The target is a gamma-glutamylcyclotransferase family protein.

Target sequence: MRFYLAYGSNVSIARLGQRIAVAREWVNALIVDRRLAFHKIGQDGSGKCDIPVHAGGVVHGVVYRLPADSLAVLDRIEGVGAGYRRKTLRVRLESGEEVSAETYVATAVDPRRRPFSWYLRHVLEGARAAGFPATYIDALTAIESVRDPDAEREARELSIYHD

Starting minibinder: LPEAFDLYVRQPDGSRVRRRARLSEVEEAYPNPAGELAFLFFRGQPYHAWLDLRTRRAYTVDYDS

The two are predicted to dock like this:
């Protein structure tokens, strides 16, 4: 079993659990001296999540326990070597315990990129379901997003929500 | 995995071109635990897709951690 830190769209267990096997136990965590950004270059023109170094910043996330085989599959799904790389970070669990967790960090960024609105919706719904602080969630709702020109992808991505 | 499925390839303008794809074009497949989705890589193509195994429709996607 390996620890995996999710901080973006994979904070949603509903979304992540559709893709790979996860253990039933997961715990909220904090990453200090980093900030959440949407500046990772998407090949579709959008910005995806990243957590660049930022003194005094805090990122909220969830630590999952994954089989090593599930983490290997996640590397393929997340495009390790094609825009993300794996990184081990020290994270603080809700218990106060610090652990080492695997996560993904961007290898190509553009600060002018904005997330597609369906992608931000996954980040928001995951943060809400995890019970992140209201001030953190309010900051997420204020992030500027753009509409995905691929309307069928948007409809498929949002189909798991009851609007 | 189905022998054939519809593949929707994203175009630069955000539209999709539908074509019939065959399992023989698939280089790697990663079914999800429930057997409802599979992540596909295609031989000699730069794109990858999620296949919905119930509808037999696949859509090319970008990486989105």
């Amino acid at each position: 079993m390996r620890f995996y830190l999710a901080y973006g769209s994979n904070v949603s267990i509903a979304r992540l659990g559709q893709r790979i096997a996860v253990a039933r136990e997961w715990v909220n965590a904090l990453i200090v001296d980093r900030r959440l950004a949407f500046h990772k270059i998407g090949q579709d023109g959008s910005g995806k999540c990243d957590i660049p170094v930022h003194a005094g910043g805090v990122v909220h996330g969830v630590v999952y326990r994954l089989p090593a085989d599930s983490l290997a599959v996640l590397d393929r799904i997340e495009g390790v070597g094609a825009g993300y790389r794996r990184k081990t970070l020290r994270v603080r669990l809700e218990s106060g315990e610090e652990v080492s967790a695997e996560t993904y960090v961007a290898t190509a960024v553009d600060p002018r990129r904005r997330p597609f609105s369906w992608y931000l919706r996954h980040v928001l719904e995951g943060a809400r379901a995890a019970g992140f602080p209201a001030t953190y969630i309010d900051a997420l709702t204020a992030i500027e997003s753009v509409r995905d020109p691929d309307a069928e992808r948007e409809a498929r991505e949002l189909s798991i929500y009851h609007d | 995995l189905p022998e054939a499925f519809d593949l929707y390839v994203r175009q630069p303008d955000g539209s999709r071109v539908r074509r019939r794809a065959r399992l023989s074009e698939v280089e790697e497949a990663y079914p999800n635990p429930a057997g409802e989705l599979a992540f596909l890589f295609f031989r000699g193509q730069p794109y990858h897709a999620w296949l919905d195994l119930r509808t037999r429709r696949a859509y090319t996607v970008d990486y989105d951690s």

All structures and binding effects here are model predictions, and experiments might show something different.

## Design 1: N32R

N32R changes an asparagine on the binder's third strand that hydrogen bonds to the backbone of target Q18 and rests against Q18 and R19. Predicted binding is reduced relative to the starting design, which remains our reference. The variant cannot be placed reliably on the target. Arginine is probably too long to make the same hydrogen bond, and it brings positive charge toward target R19.

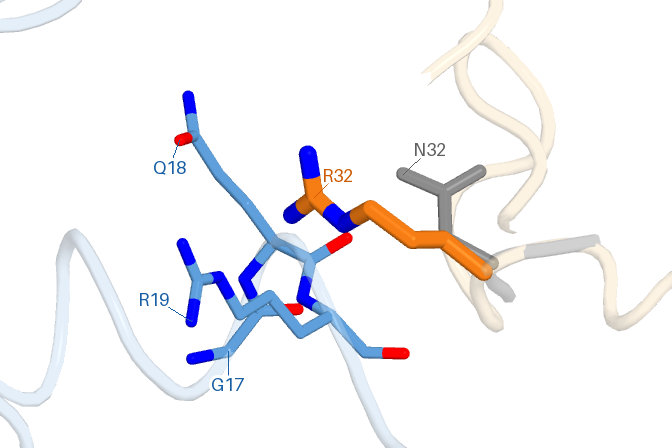
N32R laid onto the reference pose near target G17, Q18 and R19, with the old side chain gray, the new one orange and target residues blue. Here and below, any dashes link polar atoms that lie close in one sampled model; only those that persist from model to model count as bonds in the text.

## Design 2: D64I

D64I alters the binder's C-terminal tail, where the aspartate forms salt bridges with target R15 and R19, lies against K48 and Y119, and hydrogen bonds through its backbone to S9. The design is expected to be a weaker binder, so D64 stays. No dependable pose emerges, but a hydrocarbon side chain cannot pair with arginines, which likely accounts for the loss.

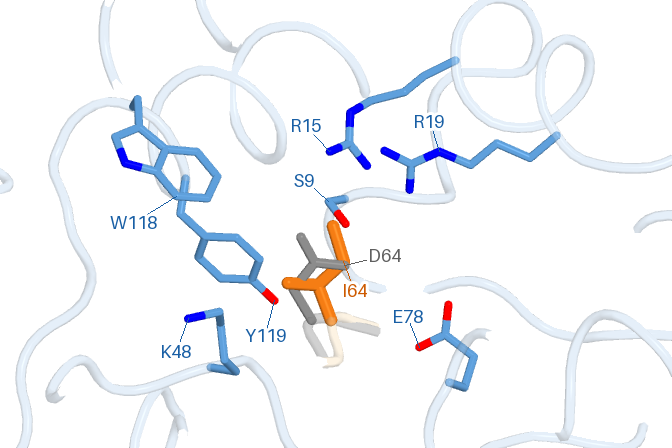
D64I among target S9, R15, R19, K48 and Y119.

## Design 3: D62K

Also in the tail, D62K replaces an aspartate that nestles against target G42, Q43 and D44 and hydrogen bonds to the backbone of the latter two, close to the negative charge of D44. This design scores far below the reference, and its placement is uncertain. Those hydrogen bonds presumably outweigh any repulsion from D44, and a lysine side chain cannot accept them.

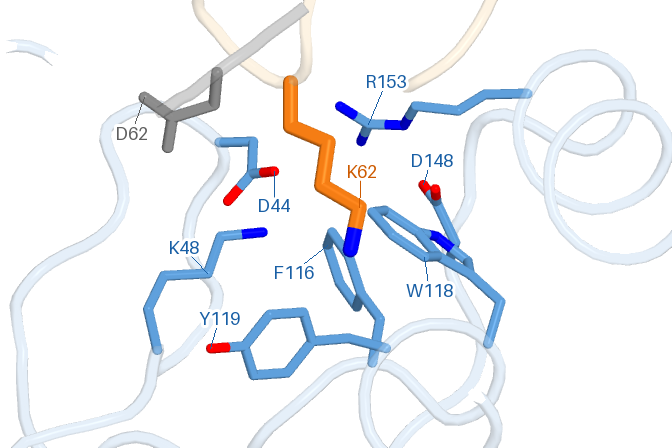
D62K superimposed on the reference pose, with target residues including D44, K48 and R153.

## Design 4: D62Y

D62Y puts an aromatic ring in place of the same aspartate, beside the backbone of target Q43 and D44. The variant is predicted to bind more weakly and has no well-defined pose. Tyrosine probably cannot reproduce the compact hydrogen bonding of aspartate, though being neutral may make it less disruptive than lysine.

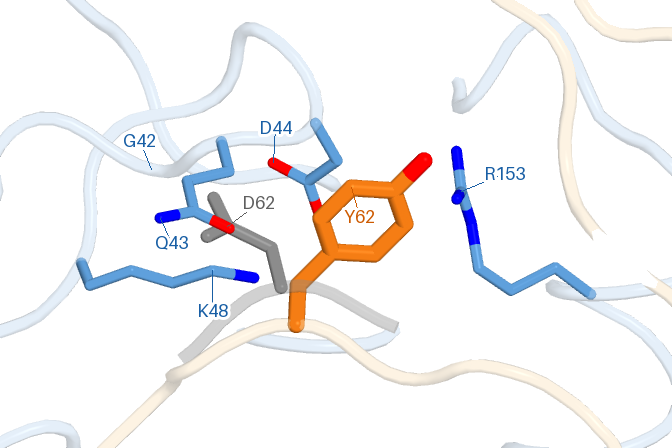
D62Y beside target G42, Q43, D44, K48 and R153.

## Design 5: L37Q

On the binder's fourth strand, L37Q swaps out a leucine that only grazes target Q18. Predicted binding is essentially unchanged, and the reference keeps leucine. Glutamine brushes Q18 just as lightly, while binder N32 loses contact with target R19 and binder D64 is no longer close to target E78. The position seems peripheral enough to accept a polar side chain.

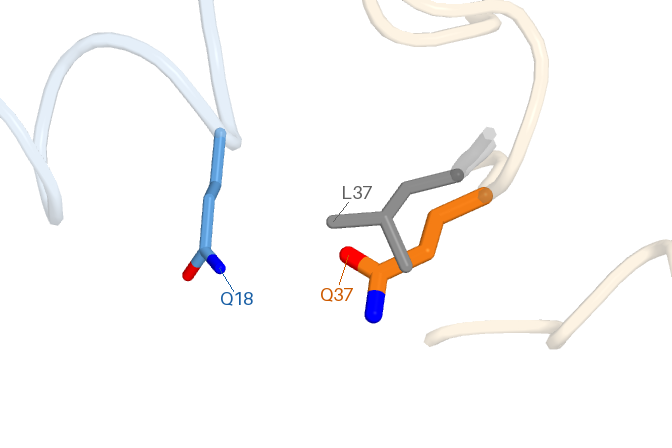
L37Q next to target Q18.

## Design 6: D64Q

D64Q substitutes a neutral amide for the tail aspartate that pairs with target R15 and R19 and sits near the acidic E78 and E157. The design scores below the reference, without a trustworthy pose. Since glutamine and isoleucine both fall short, the negative charge is probably what counts here, even with acidic neighbors.

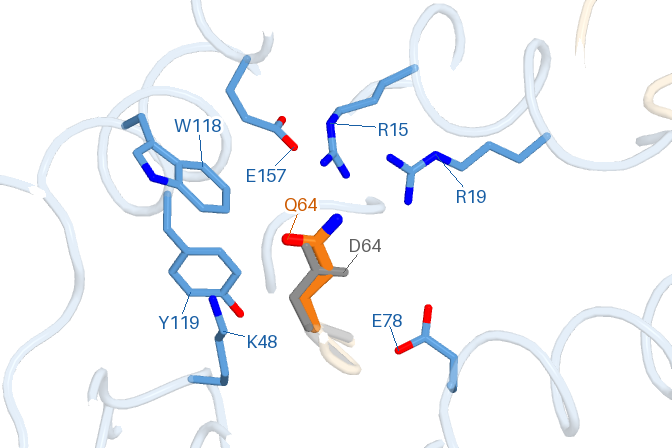
D64Q among target R15, R19, K48, E78 and E157.

## Design 7: Y63F

Y63F removes the hydroxyl from a tail tyrosine that lies across target I77, E78, G79 and A82. Predicted binding is greatly improved, and this design becomes the reference.

The phenyl ring touches the same residues, so the contact changes are in its neighbors. Binder D62 now reaches target K48, the backbone of binder S65 hydrogen bonds to target Y84, and binder D64 is no longer near target E78. The hydroxyl may have been costly to shield from water, or may have kept the tail from settling, though the contacts do not fully explain so large a gain.

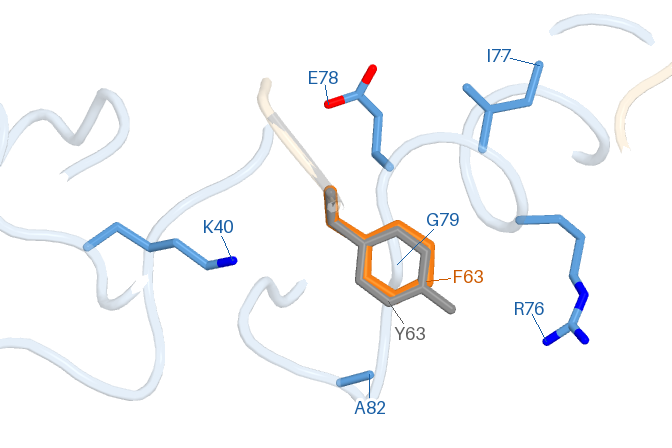
Y63F with target I77, E78, G79 and A82, along with K40 and R76.

## Design 8: F39W

F39W enlarges a ring on the binder's fourth strand that rests on target I77. The result is expected to be a much weaker binder than the Y63F reference. Tryptophan keeps I77 and also reaches target R19, but binder W50 loses I77 and binder N32 loses R19. The larger ring appears to gain its contact by crowding out its neighbors.

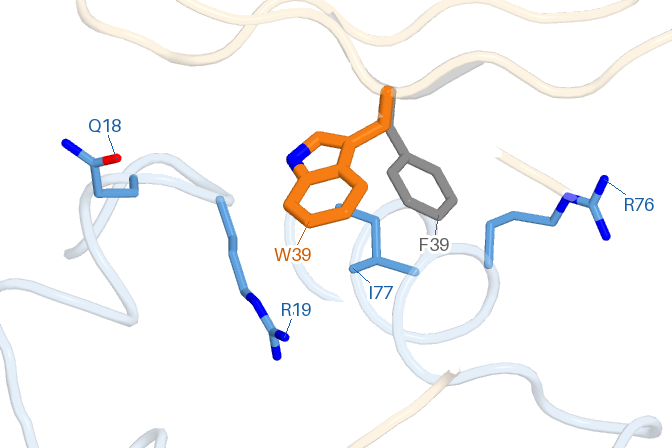
F39W near target Q18, R19, R76 and I77.

## Design 9: E28K

E28K reverses the charge of a glutamate on the binder's third strand that forms a salt bridge with target R76. Predicted binding is sharply reduced, and the model finds no convincing arrangement for the complex. An attraction has likely become a repulsion, at an arginine that also supports binder Y30 and F41.

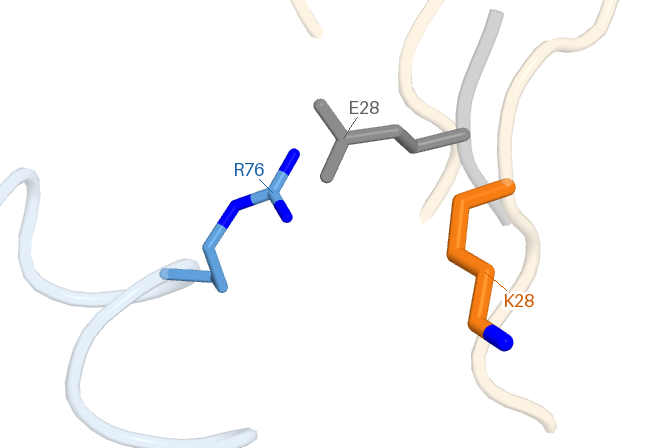
E28K and target R76.

## Design 10: D62N

D62N keeps the shape but removes the charge of the tail aspartate, which bonds to the backbone of target Q43 and D44 and now also touches K48. The variant is predicted to bind far more weakly, with its position on the target unresolved. So conservative a swap points to the carboxylate itself, a strong hydrogen bond acceptor that may also benefit from the nearby lysine.

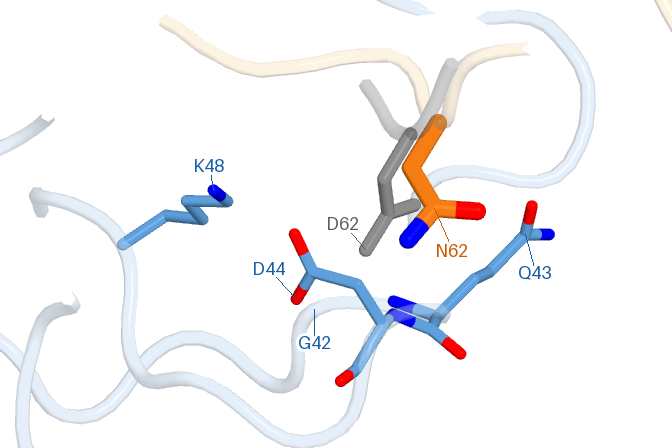
D62N beside target G42, Q43, D44 and K48.

## Design 11: L37V

L37V shortens the fourth-strand leucine that makes glancing contact with target Q18. It scores below the reference. Valine still skims Q18, so the contacts offer no explanation. Given that glutamine is tolerated, valine's shorter reach or its branching next to the backbone may be the difficulty.

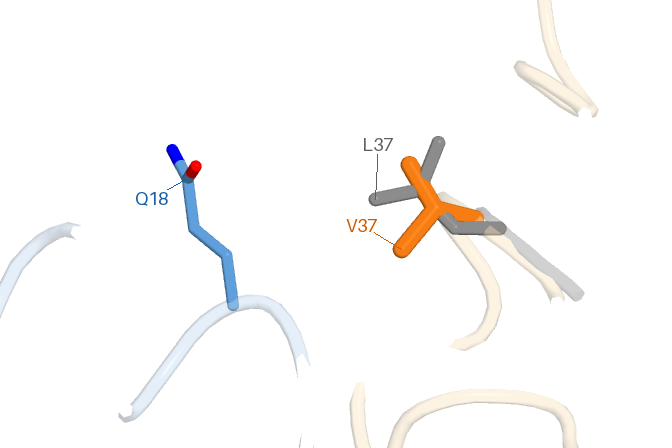
L37V next to target Q18.

## Design 12: Y59L

On the binder's sixth strand, Y59L replaces a tyrosine that leans on target R156. Predicted binding is reduced. Leucine hardly reaches target E152 and R156, and binder R10 loses contact with target D44, although binder R57 gains a salt bridge with E152. A flat aromatic ring is a good partner for arginine, and the new ion pair apparently cannot make up for its loss.

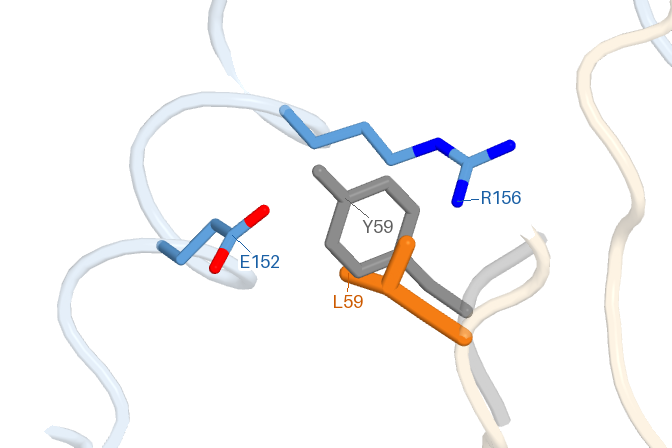
Y59L near target E152 and R156.

## Design 13: Y59K

Y59K puts a lysine where the same tyrosine meets target R156. This design is expected to be a far weaker binder. Lysine still lies along R156, but now sets positive charge against positive charge. In the tail, binder D62 loses target K48 and binder S65 loses its hydrogen bond to target Y84. Repulsion on top of the missing ring would explain why lysine fares worse than leucine.

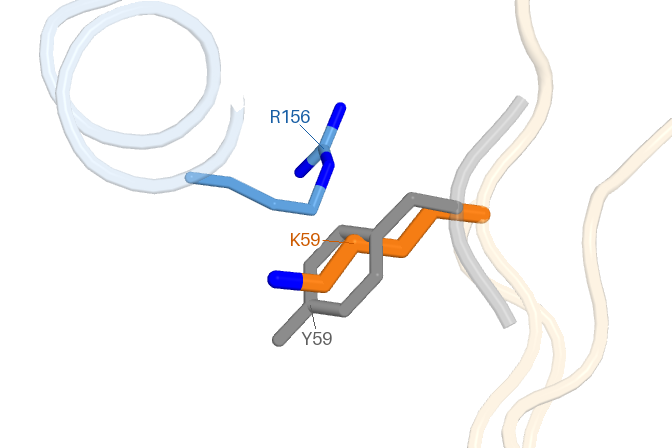
Y59K and target R156.

## Design 14: D62Q

D62Q gives the tail a longer, neutral side chain where aspartate touches target G42 and K48 and bonds to the backbone of Q43 and D44. It scores far below the reference and yields no reliable pose. With lysine, tyrosine and both amides all losing ground, this site seems to call for a short, negatively charged group.

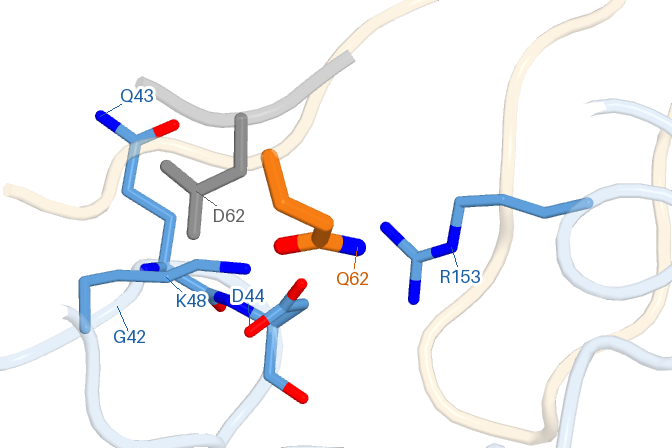
D62Q overlaid on the reference pose, with target G42, Q43, D44, K48 and R153.

## Design 15: Y30Q

Y30Q exchanges a tyrosine on the binder's third strand, in contact with target V73 and R76, for glutamine. Predicted binding is greatly reduced, and the docking becomes uncertain. A slim polar side chain probably cannot cover the valine and the flank of the arginine as the ring does.

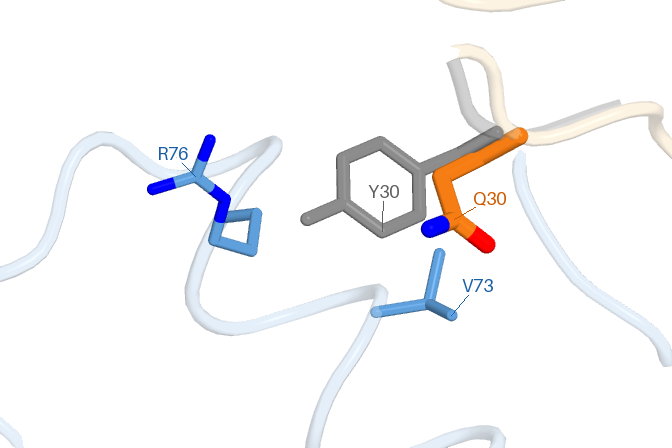
Y30Q near target V73 and R76.

## Design 16: R16E

R16E reverses a charge on the binder's second strand, where the arginine pairs with target D150 and lies near the positive R153 and R156. The variant is predicted to bind more tightly, making Y63F+R16E the reference.

Glutamate forms a salt bridge with target R156, though it is close to the acidic D150 and E152. Elsewhere, binder R10 leaves target D44 and comes near R156, and binder S65 loses its hydrogen bond to target Y84. Either charge meets some repulsion in this mixed patch, but pairing with R156 appears to be the better trade.

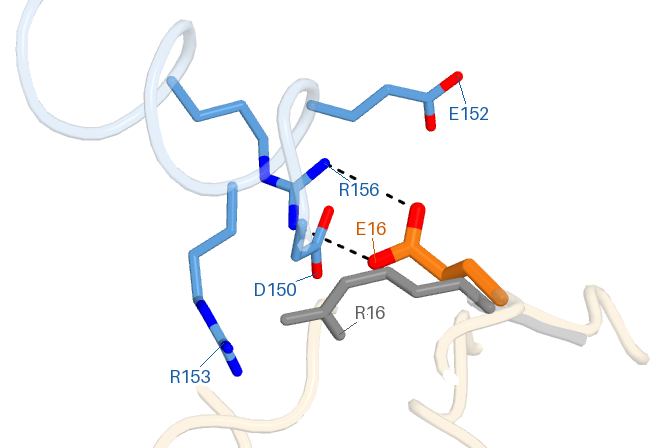
R16E among target D150, E152, R153 and R156.

## Design 17: G35A

G35A adds a methyl group to a binder loop glycine that has no consistent contact with the target. Predicted binding is improved, and the mutation is kept. Alanine rests against target Q18. Binder N32 gains a hydrogen bond to the backbone of target G17 and a contact with I20, and the backbone of binder D64 bonds to target R19, while binder P33 lets go of target I20 and A21. The methyl may both add packing and stiffen the loop in a useful shape.

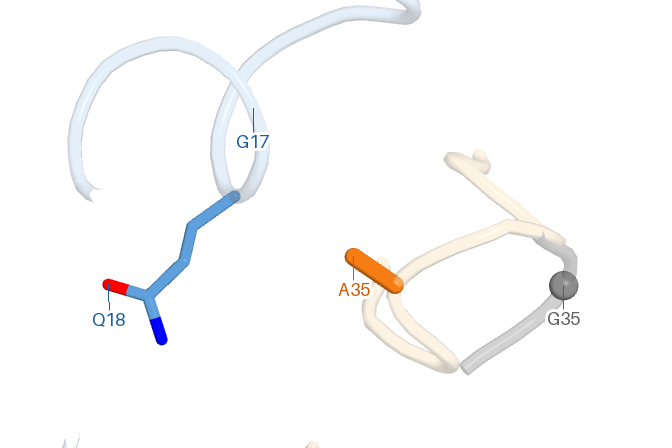
G35A near target G17 and Q18, with the previous binder laid onto the new pose.

## The resulting binder

The best design overall is R16E+G35A+Y63F. It is expected to be a much stronger binder than the starting design, and its interface is predicted with confidence.

Final sequence: LPEAFDLYVRQPDGSEVRRRARLSEVEEAYPNPAAELAFLFFRGQPYHAWLDLRTRRAYTVDFDS

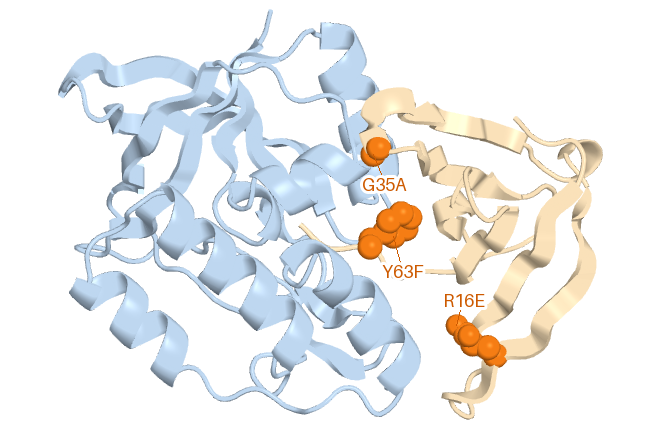
The whole final complex, with the target pale blue, the binder pale orange and the side chains of R16E+G35A+Y63F as orange spheres.

## What this target wants

The predictions favor a binder tail with a plain aromatic ring between two aspartates. Binder D62 holds the backbone of target Q43 and D44, F63 covers target I77 to G79 and A82, and D64 pairs with target R15 and R19. Every replacement tried for either aspartate lowers predicted binding, and phenylalanine is strongly preferred to tyrosine between them.

On the binder's strands, they favor an acid at position 28 facing target R76, an aromatic ring at 30 over target V73 and R76, and phenylalanine at 39, which shares target I77 with binder W50. Target R156 is best served by a ring at binder position 59 and an acid at 16. Near target G17 and Q18, the preferred binder residues are asparagine at 32 and alanine at 35, with leucine or glutamine acceptable at 37.

The changes to avoid, on these predictions, are positive charge facing target R19, R76 or R156, loss of either tail carboxylate, and loss of the rings at binder positions 30 and 59. Size matters too, with tryptophan disfavored at binder position 39 and valine at 37.